How can a small helical protein cover greasy side chains while also satisfying the charges and backbone groups scattered among them? That is the chemical problem posed by this site on a SUKH superfamily protein from Stackebrandtia.

The target sequence is MTDALGELAELTGMRENSGNPVDWAAFARTSSVIPPEDYRELVDRYGSGMFGLYLQVFGPDDAMHTLKDGGLFGDFKTEWEAEPEFTAARPGVRDAEVVWWGATEDAHTLVWLAEPGRPAEEWLIGLQGHDGPECEFYEMSTAEFLLAFVKDELDSDLLSSFDRIEDAAYLQWSLIRSMSP

The starting minibinder, 70 residues long, is SPSAEELMEARSGYIIQRVLTKQKKFKADREGSPAAKKEFAELKALFDYLAVKKDKAKRMLIEKLAELAQ

Co-folded model of the target and the binder:
């Protein structure tokens, strides 16, 4: 477990579930990508869910994961390429798959820019606000991004923050479903 | 009354549909497509009308928008 994921789990009350780990090879066959290790660990140990009914982290069973293409989410590439220094630093972003992994009640869109040949741990995180098309980009792991978000340390112009850390409780599908008869 | 799972499913569906509706609008704006802009405007108007009505109608609209995003 990464240090960021461990701290995130403690702060948001994540409880390990009794479910089986995800078949990430099967996910990769459908989505054509293997997600970053920290996201895979989050999903394997705690399952997908929502922080405070506000920010949703998608799991491999969400159909929306498999809808990623550059056409629907094309603003991320356009906004990246508008800055020559960004393009020079990461020319592979032009050819990235845009993978939708999260969203908020305010209709923020959270993606990975999955550059061909780049390790998933190095993919950019893209964030687009509800008024678009402007995007923010983060050179952070998924767990680091989520941790900064729940701690109100993200310094985003687009994303709101929780008033209190207890409002950021992680509501886990794995636990909610396991409590059903 | 709805279970915790049902409420969380409804919340998830709502969030997903808001993003898909937004992304479809941005795609239409970026591409300059009058047909796509019209489709989004019609669906958004229907969604806004139903948002204050009934959970069933809202859920059906959310499912429809998810299909159109495919």

Every structure and binding verdict here comes from computation, with no experiment behind it. Each design makes substitutions in the running best, initially this starting binder.

Problem: Does the V19→L variant hold the target more tightly?

Solution: Seemingly not; its predicted grip loosens. V19, in the binder's first helix, nestles against target W100, A107 and T109. With leucine no reliable pose emerges, suggesting little room for a longer side chain.

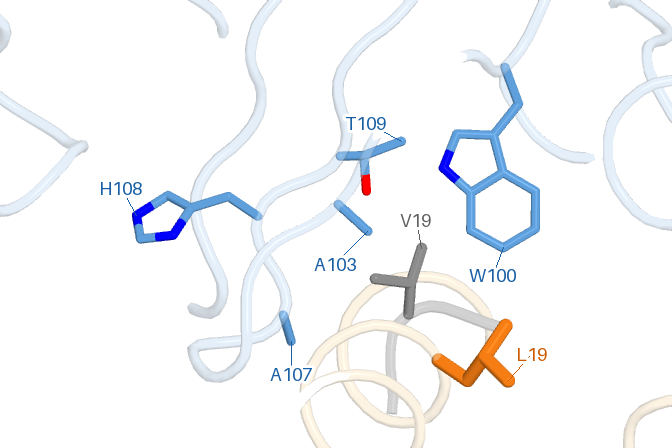
V19→L overlaid on the earlier pose, with the old side chain gray, the new orange, and target residues including W100, A107 and T109 blue. These views use one predicted model apiece and draw its polar contacts as dashes; the text counts only contacts that most of the models share.

Problem: Will the target be bound less tightly after S1→G + Q23→F?

Solution: Yes, less tightly, by prediction. Binder S1 has no lasting contact, whereas Q23 touches target L72 and F73 and hydrogen-bonds to T109 and Q128. Placement becomes uncertain, perhaps because the rigid ring fits poorly, though neither substitution is tested alone.

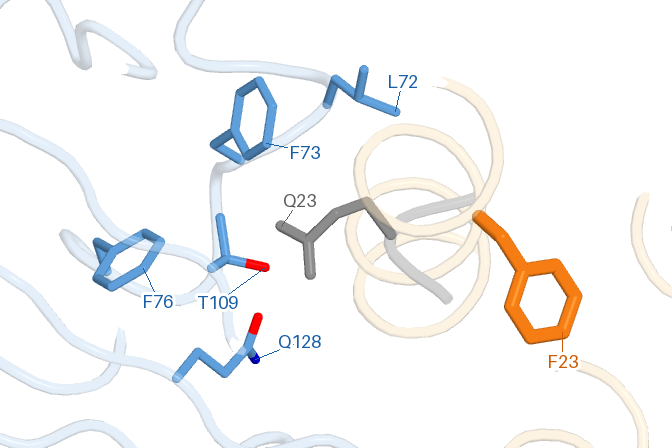
Q23→F overlaid near target L72, F73, T109 and Q128.

Problem: Is I15→V + K22→L harmful or helpful to the complex?

Solution: Harmful, as modelled. Binder I15 lies against target A103, T104 and E105, while K22 hydrogen-bonds to T109 and the backbone of A107, Q128 and G129. Valine shortens the reach and leucine cannot donate those bonds; either could explain the unsettled pose.

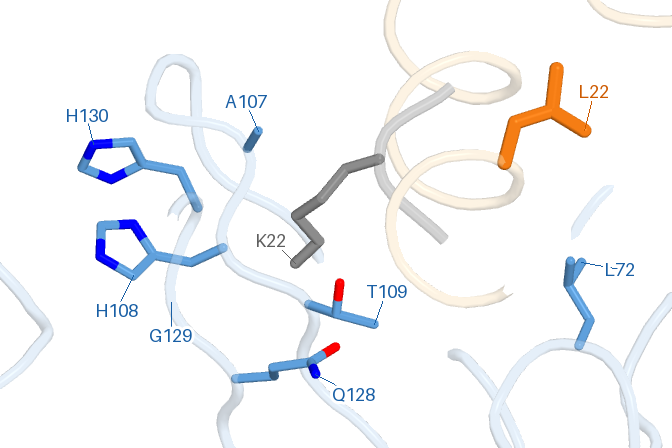
K22→L overlaid near target A107, T109, Q128 and G129.

Problem: Does K22→H + R30→T tighten the hold?

Solution: Seemingly not; the computed hold weakens. Binder R30 pairs with target D75 and hydrogen-bonds to the G71 backbone. Both replacements are shorter and probably miss the original polar partners, and no convincing arrangement appears.

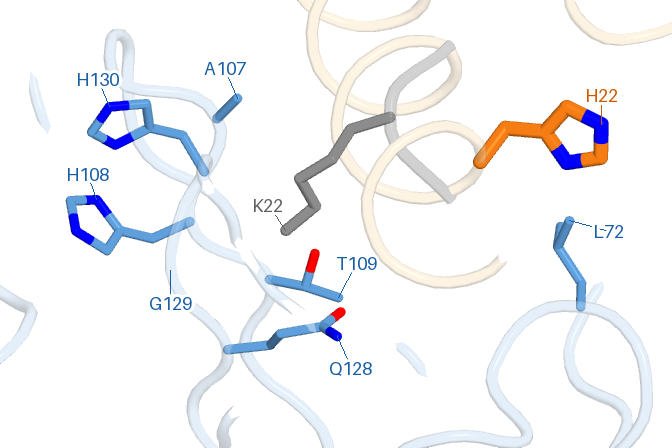
K22→H overlaid near target A107, T109 and H130.

Problem: Will binding be weaker after S3→T + I62→K?

Solution: No, it is predicted to be far stronger, and this becomes the running best. Neither old residue steadily touches the target, nor does T3, but K62 in the second helix rests on target L53, plausibly through its hydrocarbon stem. Elsewhere, binder R18 gains a salt bridge to target D106, and binder F26 reaches target P133.

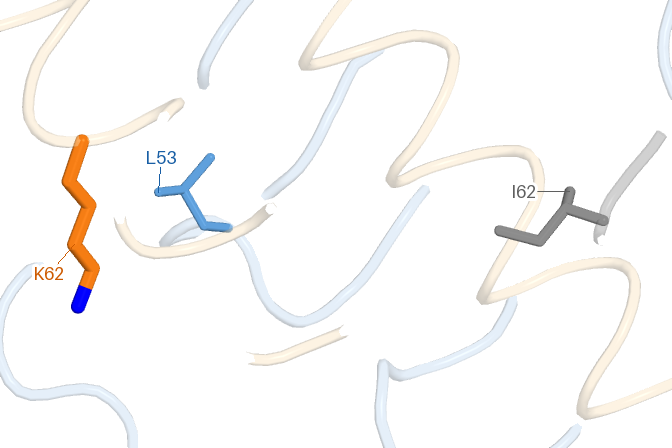
I62→K beside target L53, with the old binder overlaid on the new pose.

Problem: Does I15→V + K22→R harm or help?

Solution: It does great harm in the prediction. The complex is no longer well defined. Arginine keeps the charge, but its broad tip may not fit where lysine meets the backbone of target A107 and G129. Trimming binder I15 could also contribute.

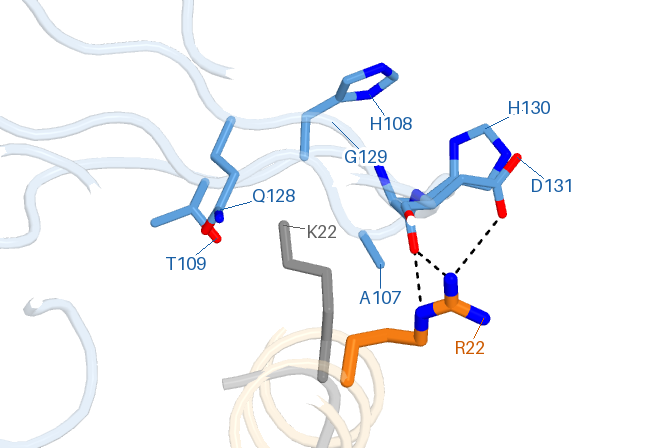
K22→R near target A107, T109 and G129.

Problem: Does the I15→R variant hold on more tightly?

Solution: Seemingly not; its modelled grip loosens sharply. Isoleucine here covers target M50, A103, T104 and E105. Arginine yields no dependable pose, presumably because a long, charged group is hard to bury there.

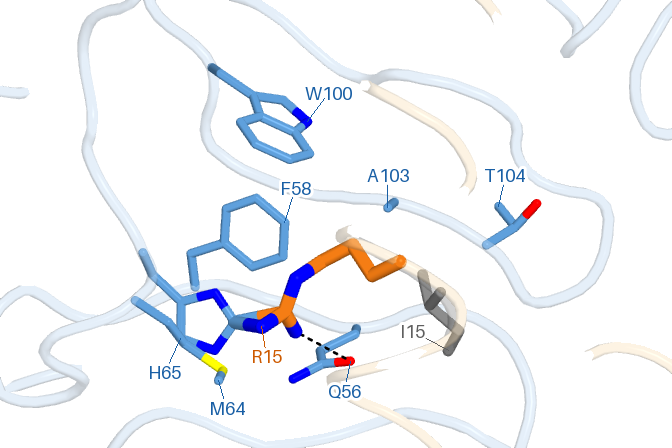
I15→R near target Q56, W100, A103 and T104.

Problem: Will the target be held less tightly after K62→T?

Solution: Yes, predicted binding drops. Threonine only grazes target L53, and the contacts with target D106 and P133 disappear. Since binder T3 remains, this suggests that lysine's reach contributes to the earlier gain.

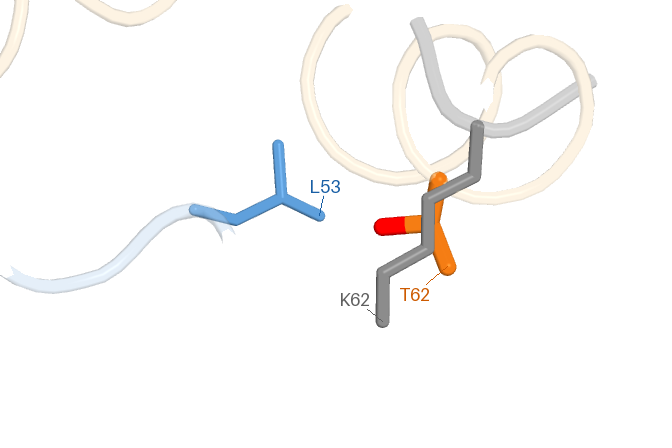
K62→T beside target L53.

Problem: Is E5→P + M8→S harmful or helpful?

Solution: Very harmful, by computation. Binder E5 forms a salt bridge with target R177, and M8 sits against target G49, M50, L171 and W173. Proline removes the charge and may disturb the helix, while serine sheds hydrophobic surface; either might account for the uncertain docking.

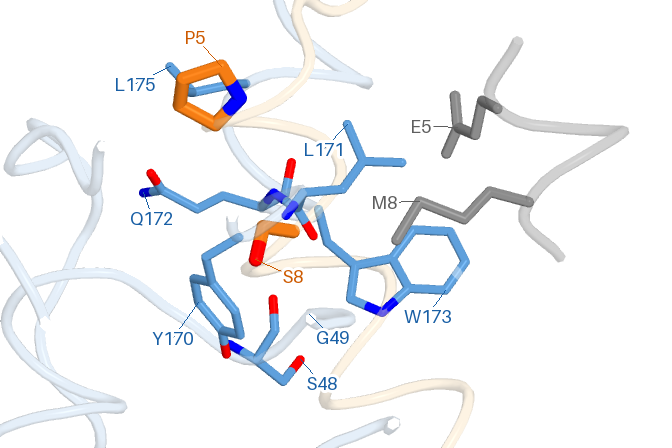
E5→P + M8→S overlaid near target G49, L171 and W173.

Problem: Does F26→L give a firmer grip?

Solution: Seemingly not; the predicted grip stays similar, and F26 is retained. Leucine keeps the ring's contacts with target G132 and P133 but loses Q128 and D131. Aromaticity appears dispensable here.

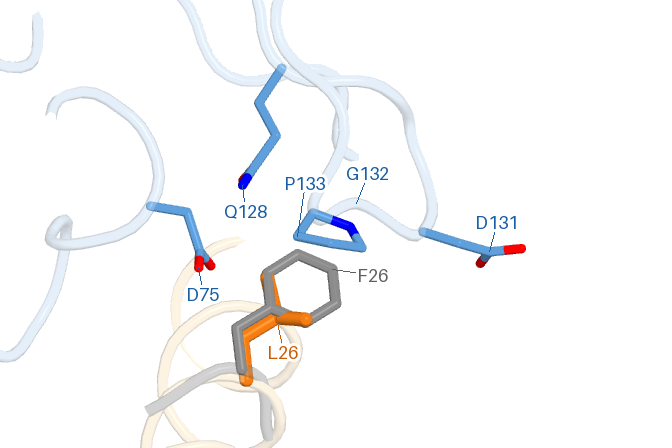
F26→L near target Q128, D131, G132 and P133.

Problem: Will R30→K leave the target less tightly bound?

Solution: Yes, as computed. Arginine bonds to both target D75 and the G71 backbone, whereas lysine finds no steady partner. Positive charge alone seems insufficient without arginine's longer, forked end.

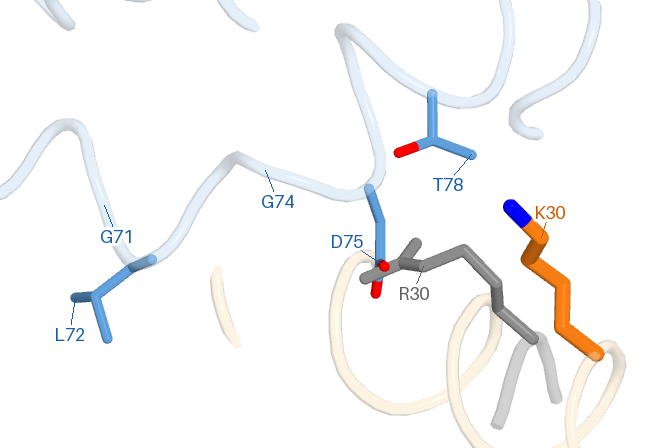
R30→K near target G71 and D75.

Problem: Does the complex suffer or benefit from L20→P + K58→L?

Solution: It is predicted to suffer badly. Binder L20 leans on target W100, and K58, in the second helix, pairs with target E105. Proline probably disrupts the first helix, and leucine cannot form the salt bridge. No clear pose remains, and the effects cannot be separated.

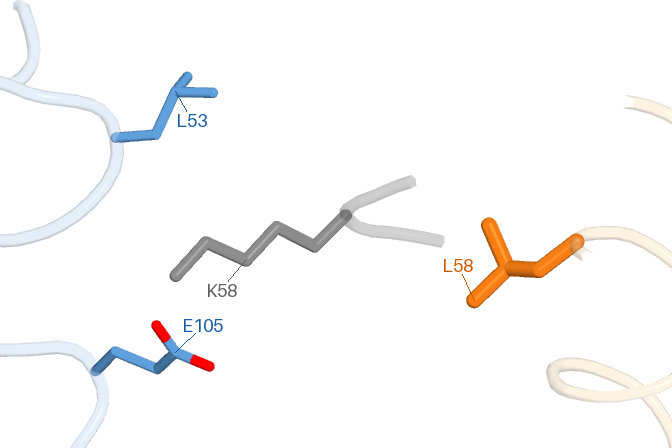
K58→L overlaid near target L53 and E105.

Problem: Does the K22→S + R30→F variant cling more tightly?

Solution: Seemingly not; its expected grip is far looser. Serine is probably too short to reach target A107 and G129, and phenylalanine cannot pair with target D75. The binder's position is left unresolved.

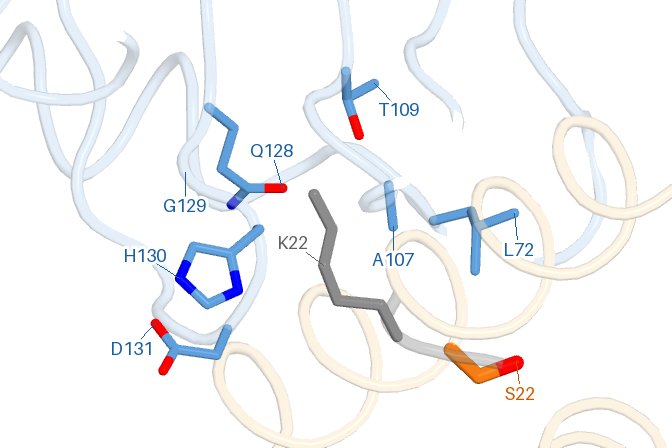
K22→S overlaid near target A107, T109 and G129.

Problem: Will binding weaken after R11→F + K24→L?

Solution: No, modelled binding strengthens, and both substitutions join the running best. F11 gives up arginine's salt bridge to target E105 and hydrogen bond to the L53 backbone, but lies against M50, L53 and E105. Binder L24 settles onto target L72, which lysine only brushes. Together, the hydrophobic contacts seem to outweigh the lost polar ones.

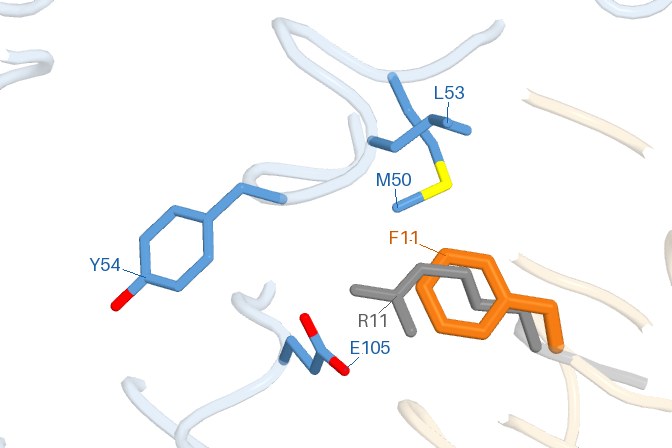
R11→F near target M50, L53 and E105.

Problem: Is F26→T + L61→K harmful or helpful?

Solution: Strongly harmful, by prediction. Threonine loses the ring's contacts with target Q128 and D131 through P133, scarcely reaching D75. Binder K61 keeps target L53 but loses W173, and the pose shifts. Reduced hydrophobic packing at either position may be responsible.

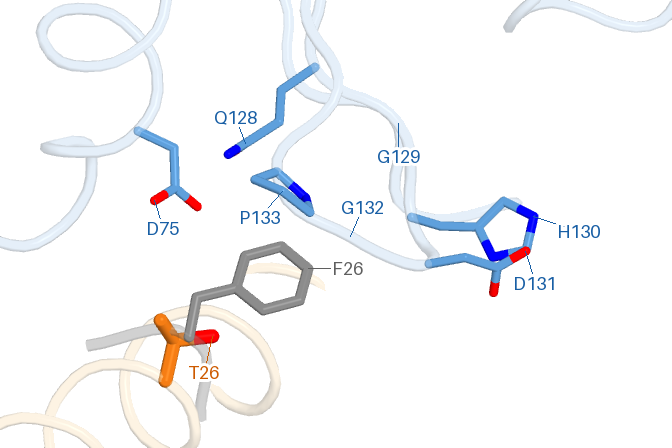
F26→T near target D75, Q128, G132 and P133.

Problem: Does the Q23→M variant hold the target more tightly?

Solution: Seemingly yes, far more tightly in the model, making it the running best. Methionine forgoes hydrogen bonds to target T109 and Q128 and fits against L72, F73 and Q128. A flexible nonpolar chain apparently suits this spot, and may adapt where the earlier phenylalanine cannot.

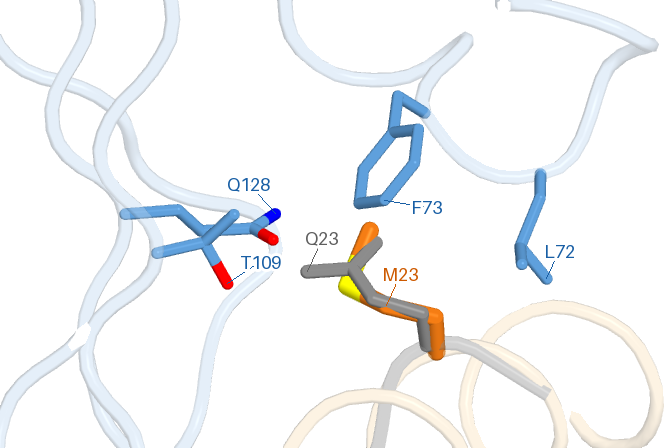
Q23→M near target L72, F73, T109 and Q128.

Problem: Will the target be bound less tightly after E5→Q + R18→L?

Solution: No, about equally tightly as predicted, so the running best stands. Binder Q5 still touches target R177 without the salt bridge, and binder position 18 skims the surface before and after. Neither charge seems essential in this setting.

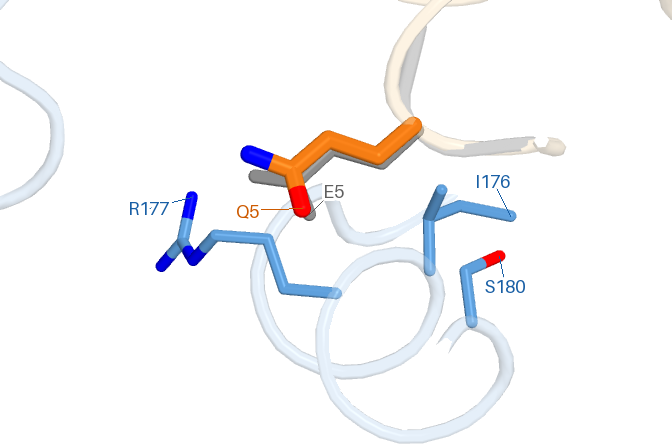
E5→Q near target I176, R177 and S180.

Problem: Does L20→Y + L24→W harm or help the complex?

Solution: The computed harm is large. Binder Y20 keeps target W100 and trades L67 for L72, while binder W24 hardly reaches target L72, against which leucine packs. The larger rings may compete for space.

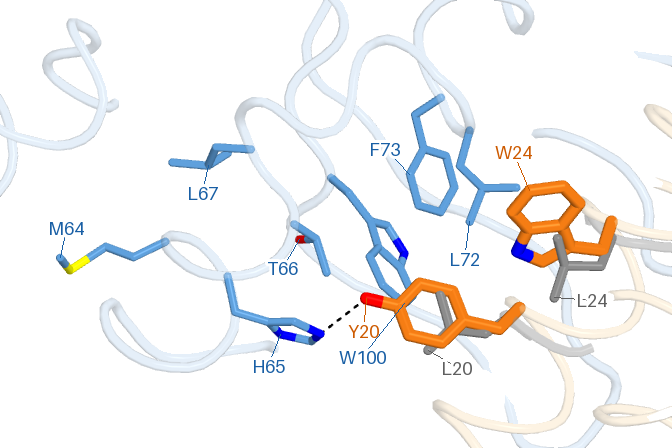
L20→Y + L24→W near target L67, L72 and W100.

The best design overall carries S3→T + R11→F + Q23→M + K24→L + I62→K and is predicted to bind far better than the start, with a confidently modelled interface.

Its sequence is SPTAEELMEAFSGYIIQRVLTKMLKFKADREGSPAAKKEFAELKALFDYLAVKKDKAKRMLKEKLAELAQ

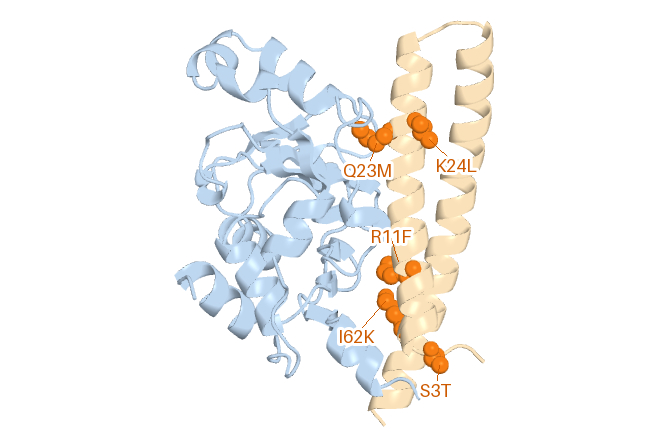
The final complex, with the target pale blue, the binder pale orange, and side chains that differ from the start as orange spheres.

What, then, does this target want? The predictions favor a first helix with a closely fitted hydrophobic face: binder M8 against target W173, F11 against M50 and L53, I16, V19 and L20 around W100, and M23 and L24 on L72. Binder position 15 prefers isoleucine to arginine, and position 26 accepts phenylalanine or leucine.

They also favor precise polar partners: binder K22 at the backbone of target A107 and G129, although it is never varied alone, and binder R30 at target D75. From the second helix, K54 and K58 pair with target E105, while K62 reaches target L53. They argue against extra bulk at binder position 19, large rings at 20 and 24 together, proline in the first helix, and treating lysine and arginine as interchangeable.